Student: The binder covers a surface of loops, short helices and a little strand on a bacterial cupin type-2 domain-containing protein.

The target is: MTTEMPRVVHVDDAPPNRKRGGDLRAMLTPTAVGATSGFMGVAIVEPGERIGEHYHPYSEEFVYVISGELEVDLDGKTQPLRPEQGLMIPIGMRHRFRNTGPGQARMVFHLGPLAPRPELGHVDTEEQSTAESGPPEPAGAAS

The starting 69-residue minibinder is: GPETDAERRHRRLIRRLRAEIAQLREMLANPAPDLTDADKAAIRARIANLESMLEYQLEEGPSADDYGQ

Backbone model:
């Protein structure tokens, strides 16, 4: 059995992921460090930003707030999150993180167990407005 | 030529996946006396998940997508 020293990863070395809002830095992952049971990183959320609503079909999500003020919507019910608080989000529960404070928010996130493939790891549910469906155009609507 | 960092990390991941599966199978083959039926079912589910991950990684190779991306 080959034994390798565990790799130390700095948040700055993780690729940014802004696809759901905020800046999600998955740091300790199967590809990066050979993890098999989960992955972990740091989410960085600026004032007024959100991590859009989603759920994880295979994973529980554990979070720990490092700094800043967040609100979490859990299946539509809002709960505050503050520094040094932790939260476990069950498999399948929809959640959204909003930075409602004046400064940057940072939280550790960890998901486990892993989905069989990365693309199966989450399901986005944030309502997506296509070009804001604004009021029907009266002139064009004559059609 | 020499193994890239990505190839090295991928080989490590494959090795870890195989090792974990083997360990869990051993736990089922030689169960501790207090291992419940629920514990065994959880172990079987874990093995199935790891086998699916292993299959994906073998199919995709070192360029497989990562989690959290």
């Amino acid at each position: 059995m080959t034994t390798e020293m565990p790799r130390v990863v700095h948040v700055d070395d993780a690729p940014p992921n802004r696809k759901r809002g905020g800046d999600l830095r998955a740091m300790l992952t199967p590809t990066a460090v050979g993890a098999t049971s989960g992955f972990m990183g740091v989410a960085i959320v600026e004032p007024g930003e959100r991590i859009g609503e989603h759920y994880h079909p295979y994973s529980e999500e554990f979070v720990y707030v490092i700094s800043g003020e967040l609100e979490v919507d859990l299946d539509g019910k809002t709960q505050p999150l503050r520094p040094e608080q932790g939260l476990m989000i069950p498999i399948g529960m929809r959640h959204r993180f909003r930075n409602t404070g004046p400064g940057q928010a940072r939280m550790v996130f960890h998901l486990g167990p892993l989905a069989p493939r990365p693309e199966l790891g989450h399901v986005d549910t944030e309502e997506q407005s296509t070009a804001e469906s604004g009021p029907p155009e009266p002139a064009g609507a004559a059609s | 030529g020499p193994e890239t960092d990505a190839e090295r990390r991928h080989r490590r991941l494959i090795r870890r996946l195989r090792a974990e599966i083997a360990q869990l199978r051993e736990m089922l083959a030689n169960p501790a006396p207090d291992l419940t039926d629920a514990d065994k079912a959880a172990i079987r589910a874990r093995i199935a998940n790891l086998e699916s991950m292993l299959e994906y990684q073998l199919e995709e190779g070192p360029s497989a997508d990562d989690y959290g991306q």

Tutor: That surface includes target stretches T29 to S37 and L114 to E119. All structures and binding effects here are predictions, not experimental findings.

Student: How does the first trial, binder mutations R12I+E20T+R46T, look for binding?

Tutor: Poor; predicted binding deteriorates. Originally, R12 forms a salt bridge with target E4, while E20 and R46 hydrogen-bond to target T36. The variant cannot be placed reliably, and no single mutation can be blamed.

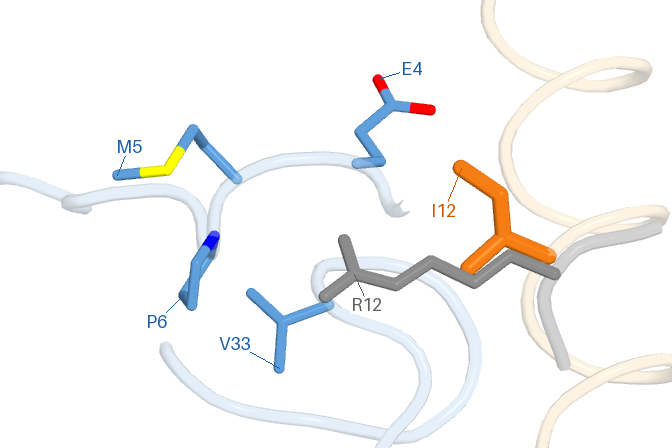
R12I is shown near target E4 and V33, with the old side chain gray, the new one orange and target residues blue. These views use one predicted model apiece and draw its polar contacts as dashes; the text goes by what most predictions agree on, which may be fewer bonds.

Student: Should Y56F go into the affinity-maturation round?

Tutor: Optional; modelled binding seems unaffected. Either ring rests against target R117 and P118, suggesting the hydroxyl is dispensable. Y56 stays.

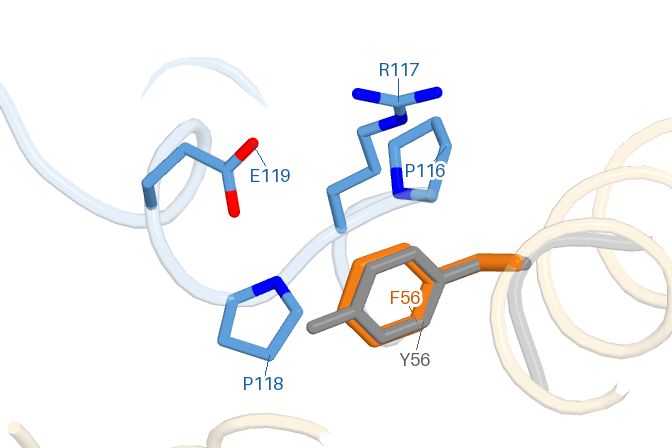
Y56F is shown with target R117 and P118.

Student: Does L13S weaken binding?

Tutor: Yes, it is predicted to. L13, in the first helix, covers target P30 and G34. Serine probably offers too little nonpolar surface, though the variant's placement is uncertain.

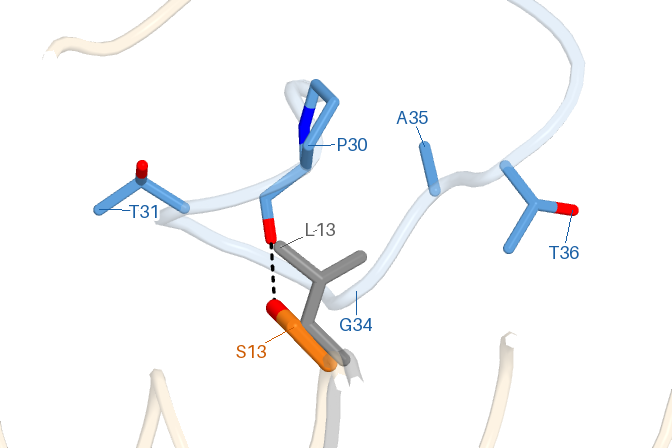
L13S is shown with target P30 and G34.

Student: With R16N, would you call the result a stronger or weaker binder?

Tutor: Stronger, by prediction, so this becomes the working design. Arginine merely lies against target G34, whereas the shorter asparagine hydrogen-bonds to its backbone.

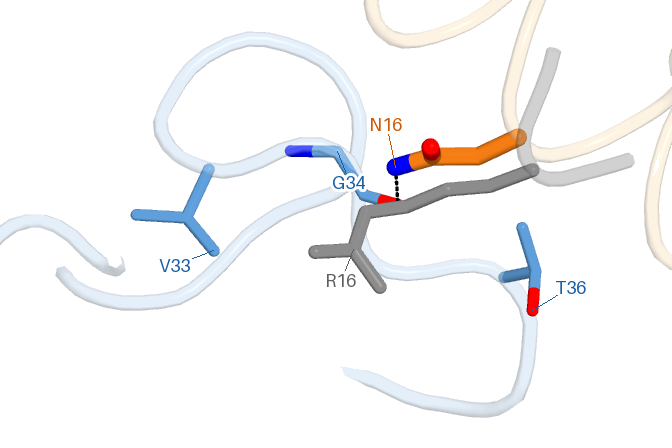
R16N is shown with target V33, G34 and T36.

Student: How does R9E+Y56L+Y67V look?

Tutor: Very poor; computed binding deteriorates sharply, and no dependable pose emerges. R9E removes a like-charge pairing with target R7, but both rings against target R117 and P118 disappear too. Their loss may dominate, although this trial cannot separate the effects.

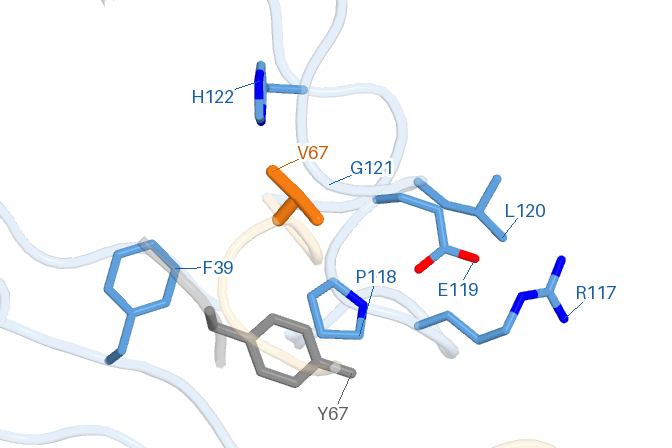
Y67V, laid onto the earlier design's pose, is shown with target F39, R117 and P118.

Student: Should L13H go into affinity maturation?

Tutor: No; it seems to undermine predicted binding. Histidine still meets target P30 and G34 and adds a hydrogen bond to the target's A35 backbone. Contacts alone don't explain the decline, but together with L13S it suggests a nonpolar preference.

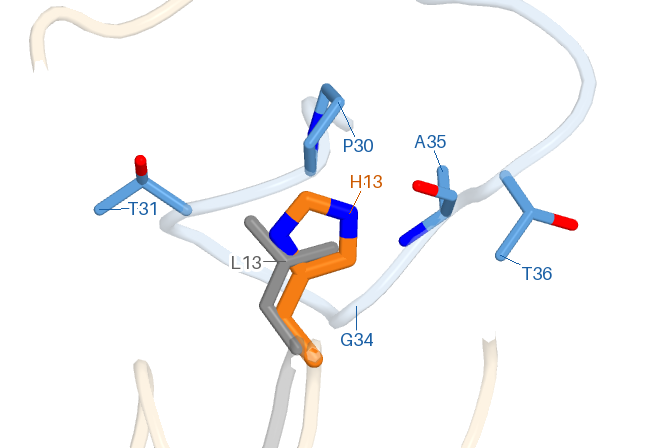
L13H is shown with target P30, G34 and A35.

Student: Does Q57F weaken binding?

Tutor: No, it strengthens it in the model and joins the working design. Glutamine, in the second helix, has no lasting target contact. Phenylalanine reaches target P30 and T31, plausibly burying nonpolar surface. Binder R9 and S52 also gain hydrogen bonds to the target backbone, while Y67 loses one.

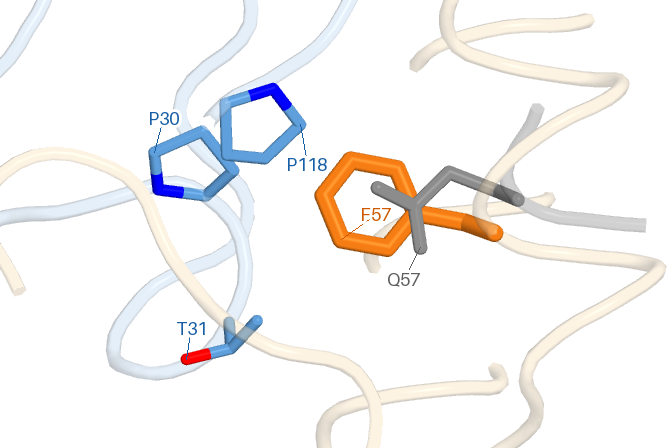
Q57F is shown with target P30, T31 and P118.

Student: Would R12I alone make a stronger or weaker binder?

Tutor: Neither; expected binding is comparable, so R12 stays. In this design arginine only grazes target E4 and its surroundings, so little seems lost when isoleucine rests against that glutamate instead.

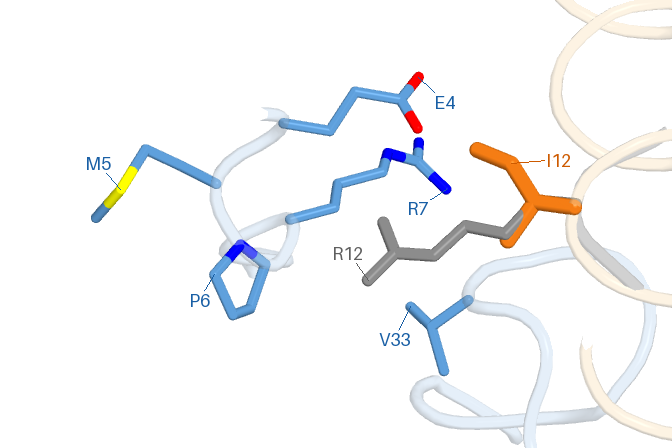
R12I is shown with target E4, M5, R7 and V33.

Student: How does L50M+F57L+G68N look for binding?

Tutor: Poor; modelled binding deteriorates. Position 50 still skims target T36, but L57 loses the ring's contacts with target P30 and T31. N68 gives up glycine's backbone hydrogen bond to target N17 for faint contacts elsewhere. Either loss could matter.

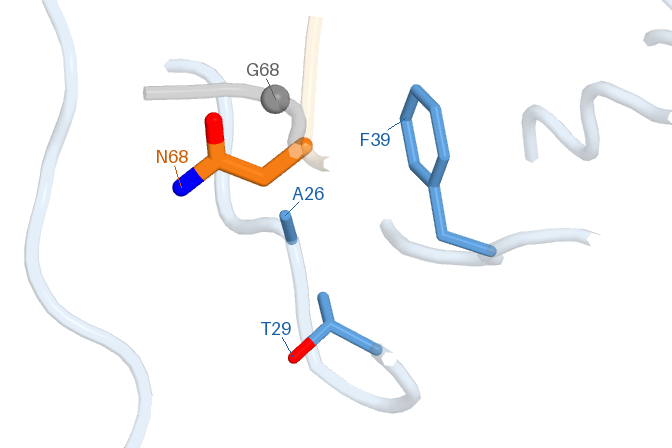
G68N is shown with target A26, T29 and F39.

Student: Should L50A go into the maturation round?

Tutor: No; it seems to undermine predicted binding severely. Leucine only brushes target T36, yet with alanine binder R46 also loses its hydrogen bond there, and binder D66 its packing against target T29. Perhaps leucine supports the helices that position those residues.

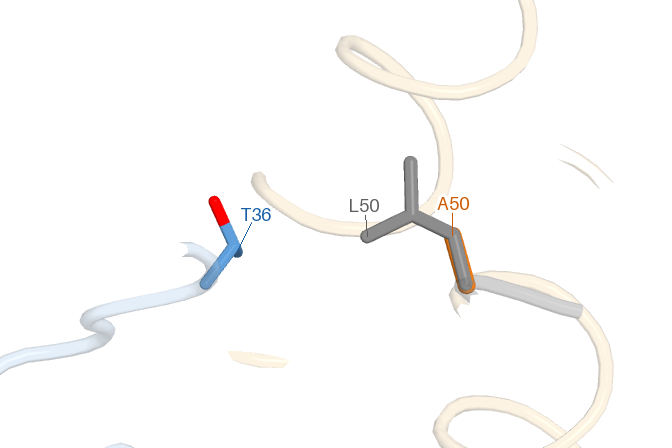
L50A is shown with target T36.

Student: Does R12I+S63N+D65P weaken binding?

Tutor: No, computed binding strengthens, and all three enter the working design. I12 lies against target E4, which gains a salt bridge from binder R11. Position 63 still has no steady contact, and P65, like the aspartate, grazes target P118. Since R12I alone is neutral, the loop mutations probably contribute, perhaps through proline's stiffness, but neither is tested alone.

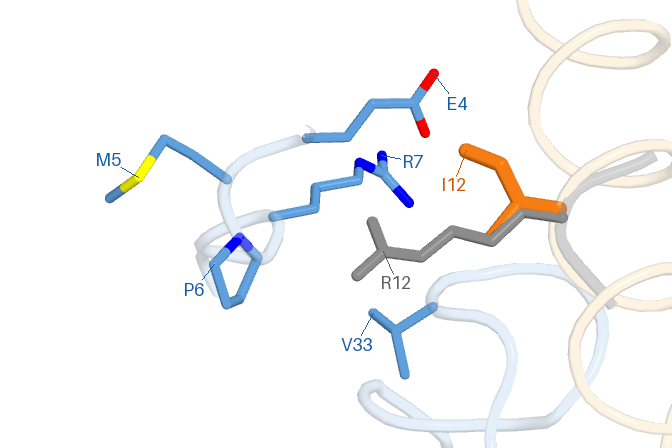
R12I is shown with target E4, R7 and V33.

Student: Would Y56D give a stronger or weaker binder?

Tutor: Much weaker, by prediction. Aspartate keeps contact with target R117 but loses P118, and binder S52 and M53 lose their hydrogen bonds to target P116. A negative charge near arginine apparently cannot replace the ring.

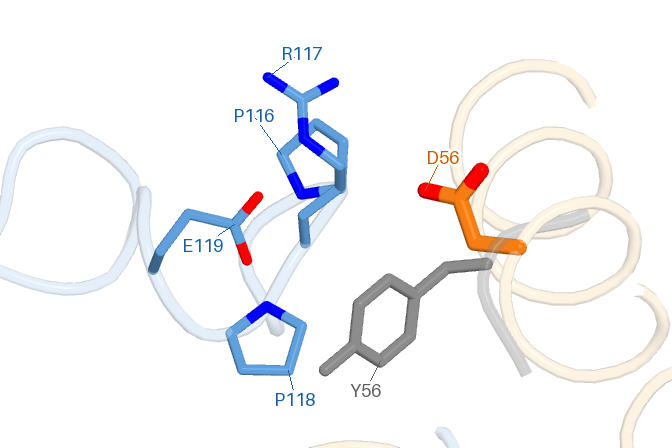
Y56D is shown with target P116, R117 and P118.

Student: How does I12N+S52F+D66W look?

Tutor: Very poor; predicted binding falls steeply. N12 hydrogen-bonds to target E4, but F52 loses serine's bond to the target's P116 backbone, and W66 trades hydrogen bonds with target T29 and T31 for nonpolar packing. Bulk seems a poor substitute for those bonds, though individual effects are unresolved.

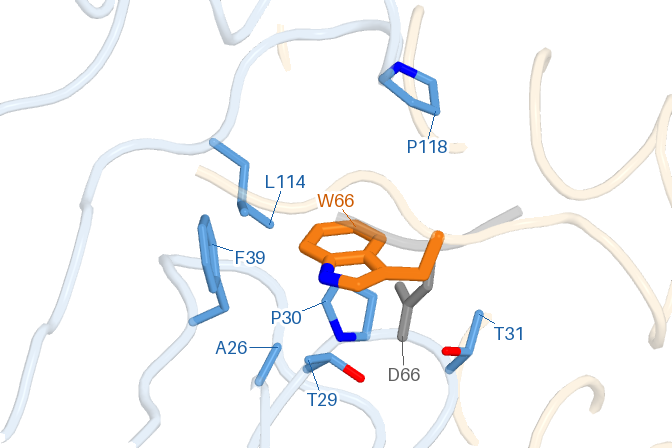
D66W is shown with target T29, P30, T31 and F39.

Student: Should N16T go forward for maturation?

Tutor: No; it seems to undermine modelled binding. Threonine only skims target G34 and T36, losing asparagine's hydrogen bond to the backbone. Asparagine's reach appears to suit this spot better than threonine's or arginine's.

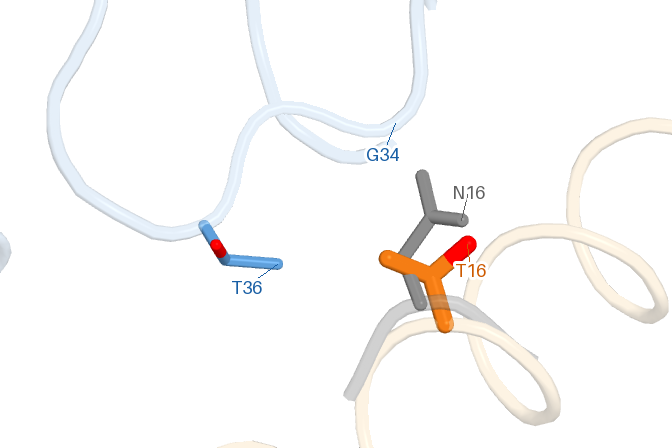
N16T is shown with target G34 and T36.

Student: Does Y67P weaken binding?

Tutor: Yes, greatly, in the prediction. From the binder's tail, tyrosine touches target P30, F39 and much of L114 to P118. Proline keeps some packing but loses target R117 and the hydrogen bond to the target's A115 backbone, presumably lacking the reach and hydroxyl.

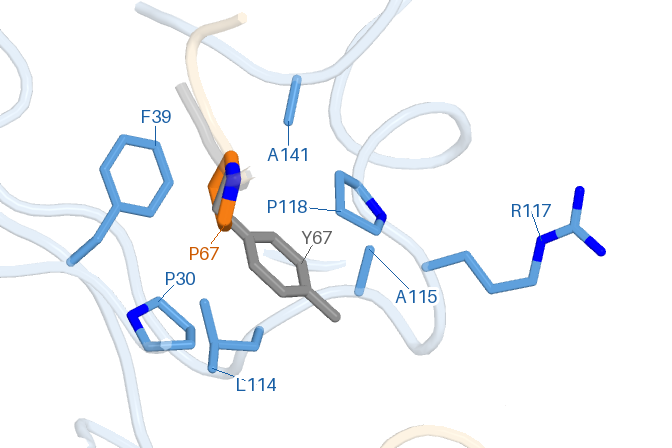
Y67P is shown with target P30, F39, A115 and R117.

Student: With N49W, is the binder stronger or weaker?

Tutor: Weaker, as modelled. Tryptophan lies across target L114 to P116 but sacrifices asparagine's hydrogen bond to that stretch's backbone. Binder S52 and M53 lose theirs too, suggesting the bulky ring displaces its neighbors.

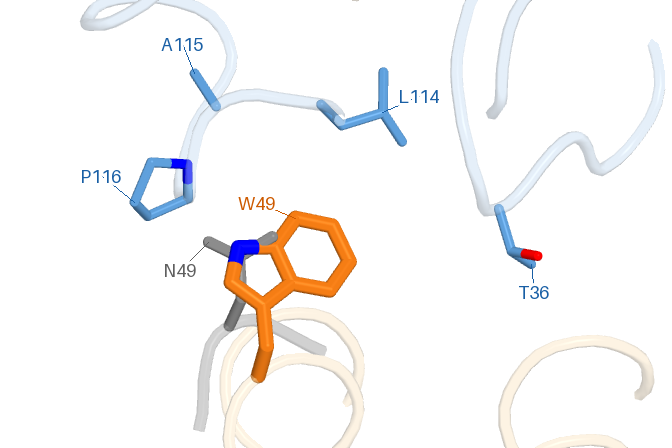
N49W is shown with target L114, A115 and P116.

Student: How does E20H+N49W+Y56K look for binding?

Tutor: Very poor; computed binding deteriorates markedly. H20 preserves the hydrogen bond to target T36, and K56 keeps its packing partners while adding a salt bridge to target E119. However, W49 again loses the bond to target L114. The drop exceeds that for N49W alone, so the other mutations probably add a cost, perhaps through the missing ring.

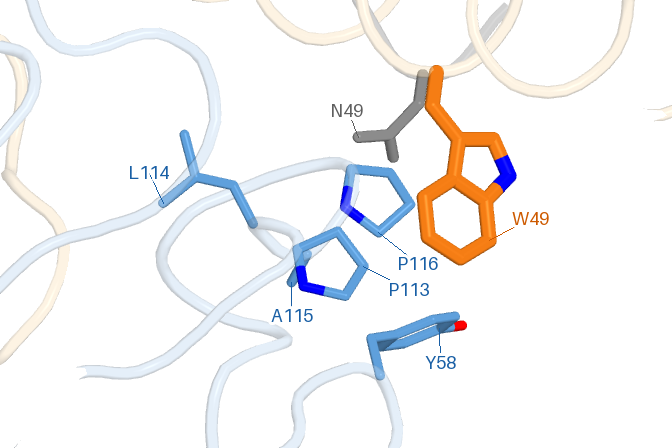
N49W is shown with target Y58, L114 and P116.

Student: Should D66T go into affinity maturation?

Tutor: No; it seems to undermine predicted binding badly. Threonine still hydrogen-bonds to target T29 and T31, but both it and binder R9 lack the earlier bonds to the target's T31 backbone. Aspartate's carboxylate may be needed to engage side chains and backbone together.

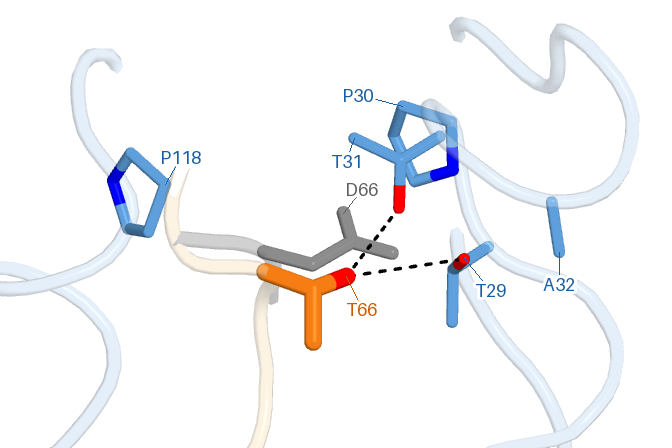
D66T is shown with target T29 and T31.

Student: Which design ranks best overall?

Tutor: The one carrying R12I+R16N+Q57F+S63N+D65P, predicted to bind far better than the start, with a confidently modelled interface: GPETDAERRHRILIRNLRAEIAQLREMLANPAPDLTDADKAAIRARIANLESMLEYFLEEGPNAPDYGQ

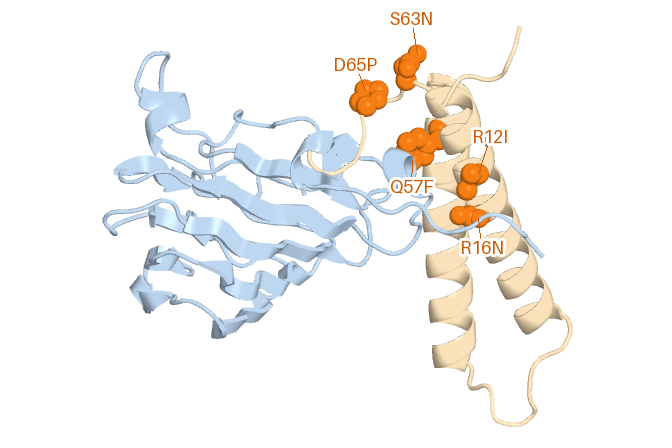
The final complex is shown with the target pale blue, the binder pale orange and side chains that differ from the start as orange spheres.

Student: What does this target want from a binder?

Tutor: The predictions favor nonpolar cover around target P30 and P118: leucine at binder position 13, aromatic rings at 56 and 57, and tyrosine at 67. They also favor compact polar groups that reach the target backbone, namely binder N16, N49, D66 and probably S52. Binder L50 is worth keeping despite its slight contact, and I12, N63 and P65 are supported as a set.

They disfavor polar replacements at 13, shrinking 50, removing the aromatic rings, and trading hydrogen bonds to the target backbone for bulk.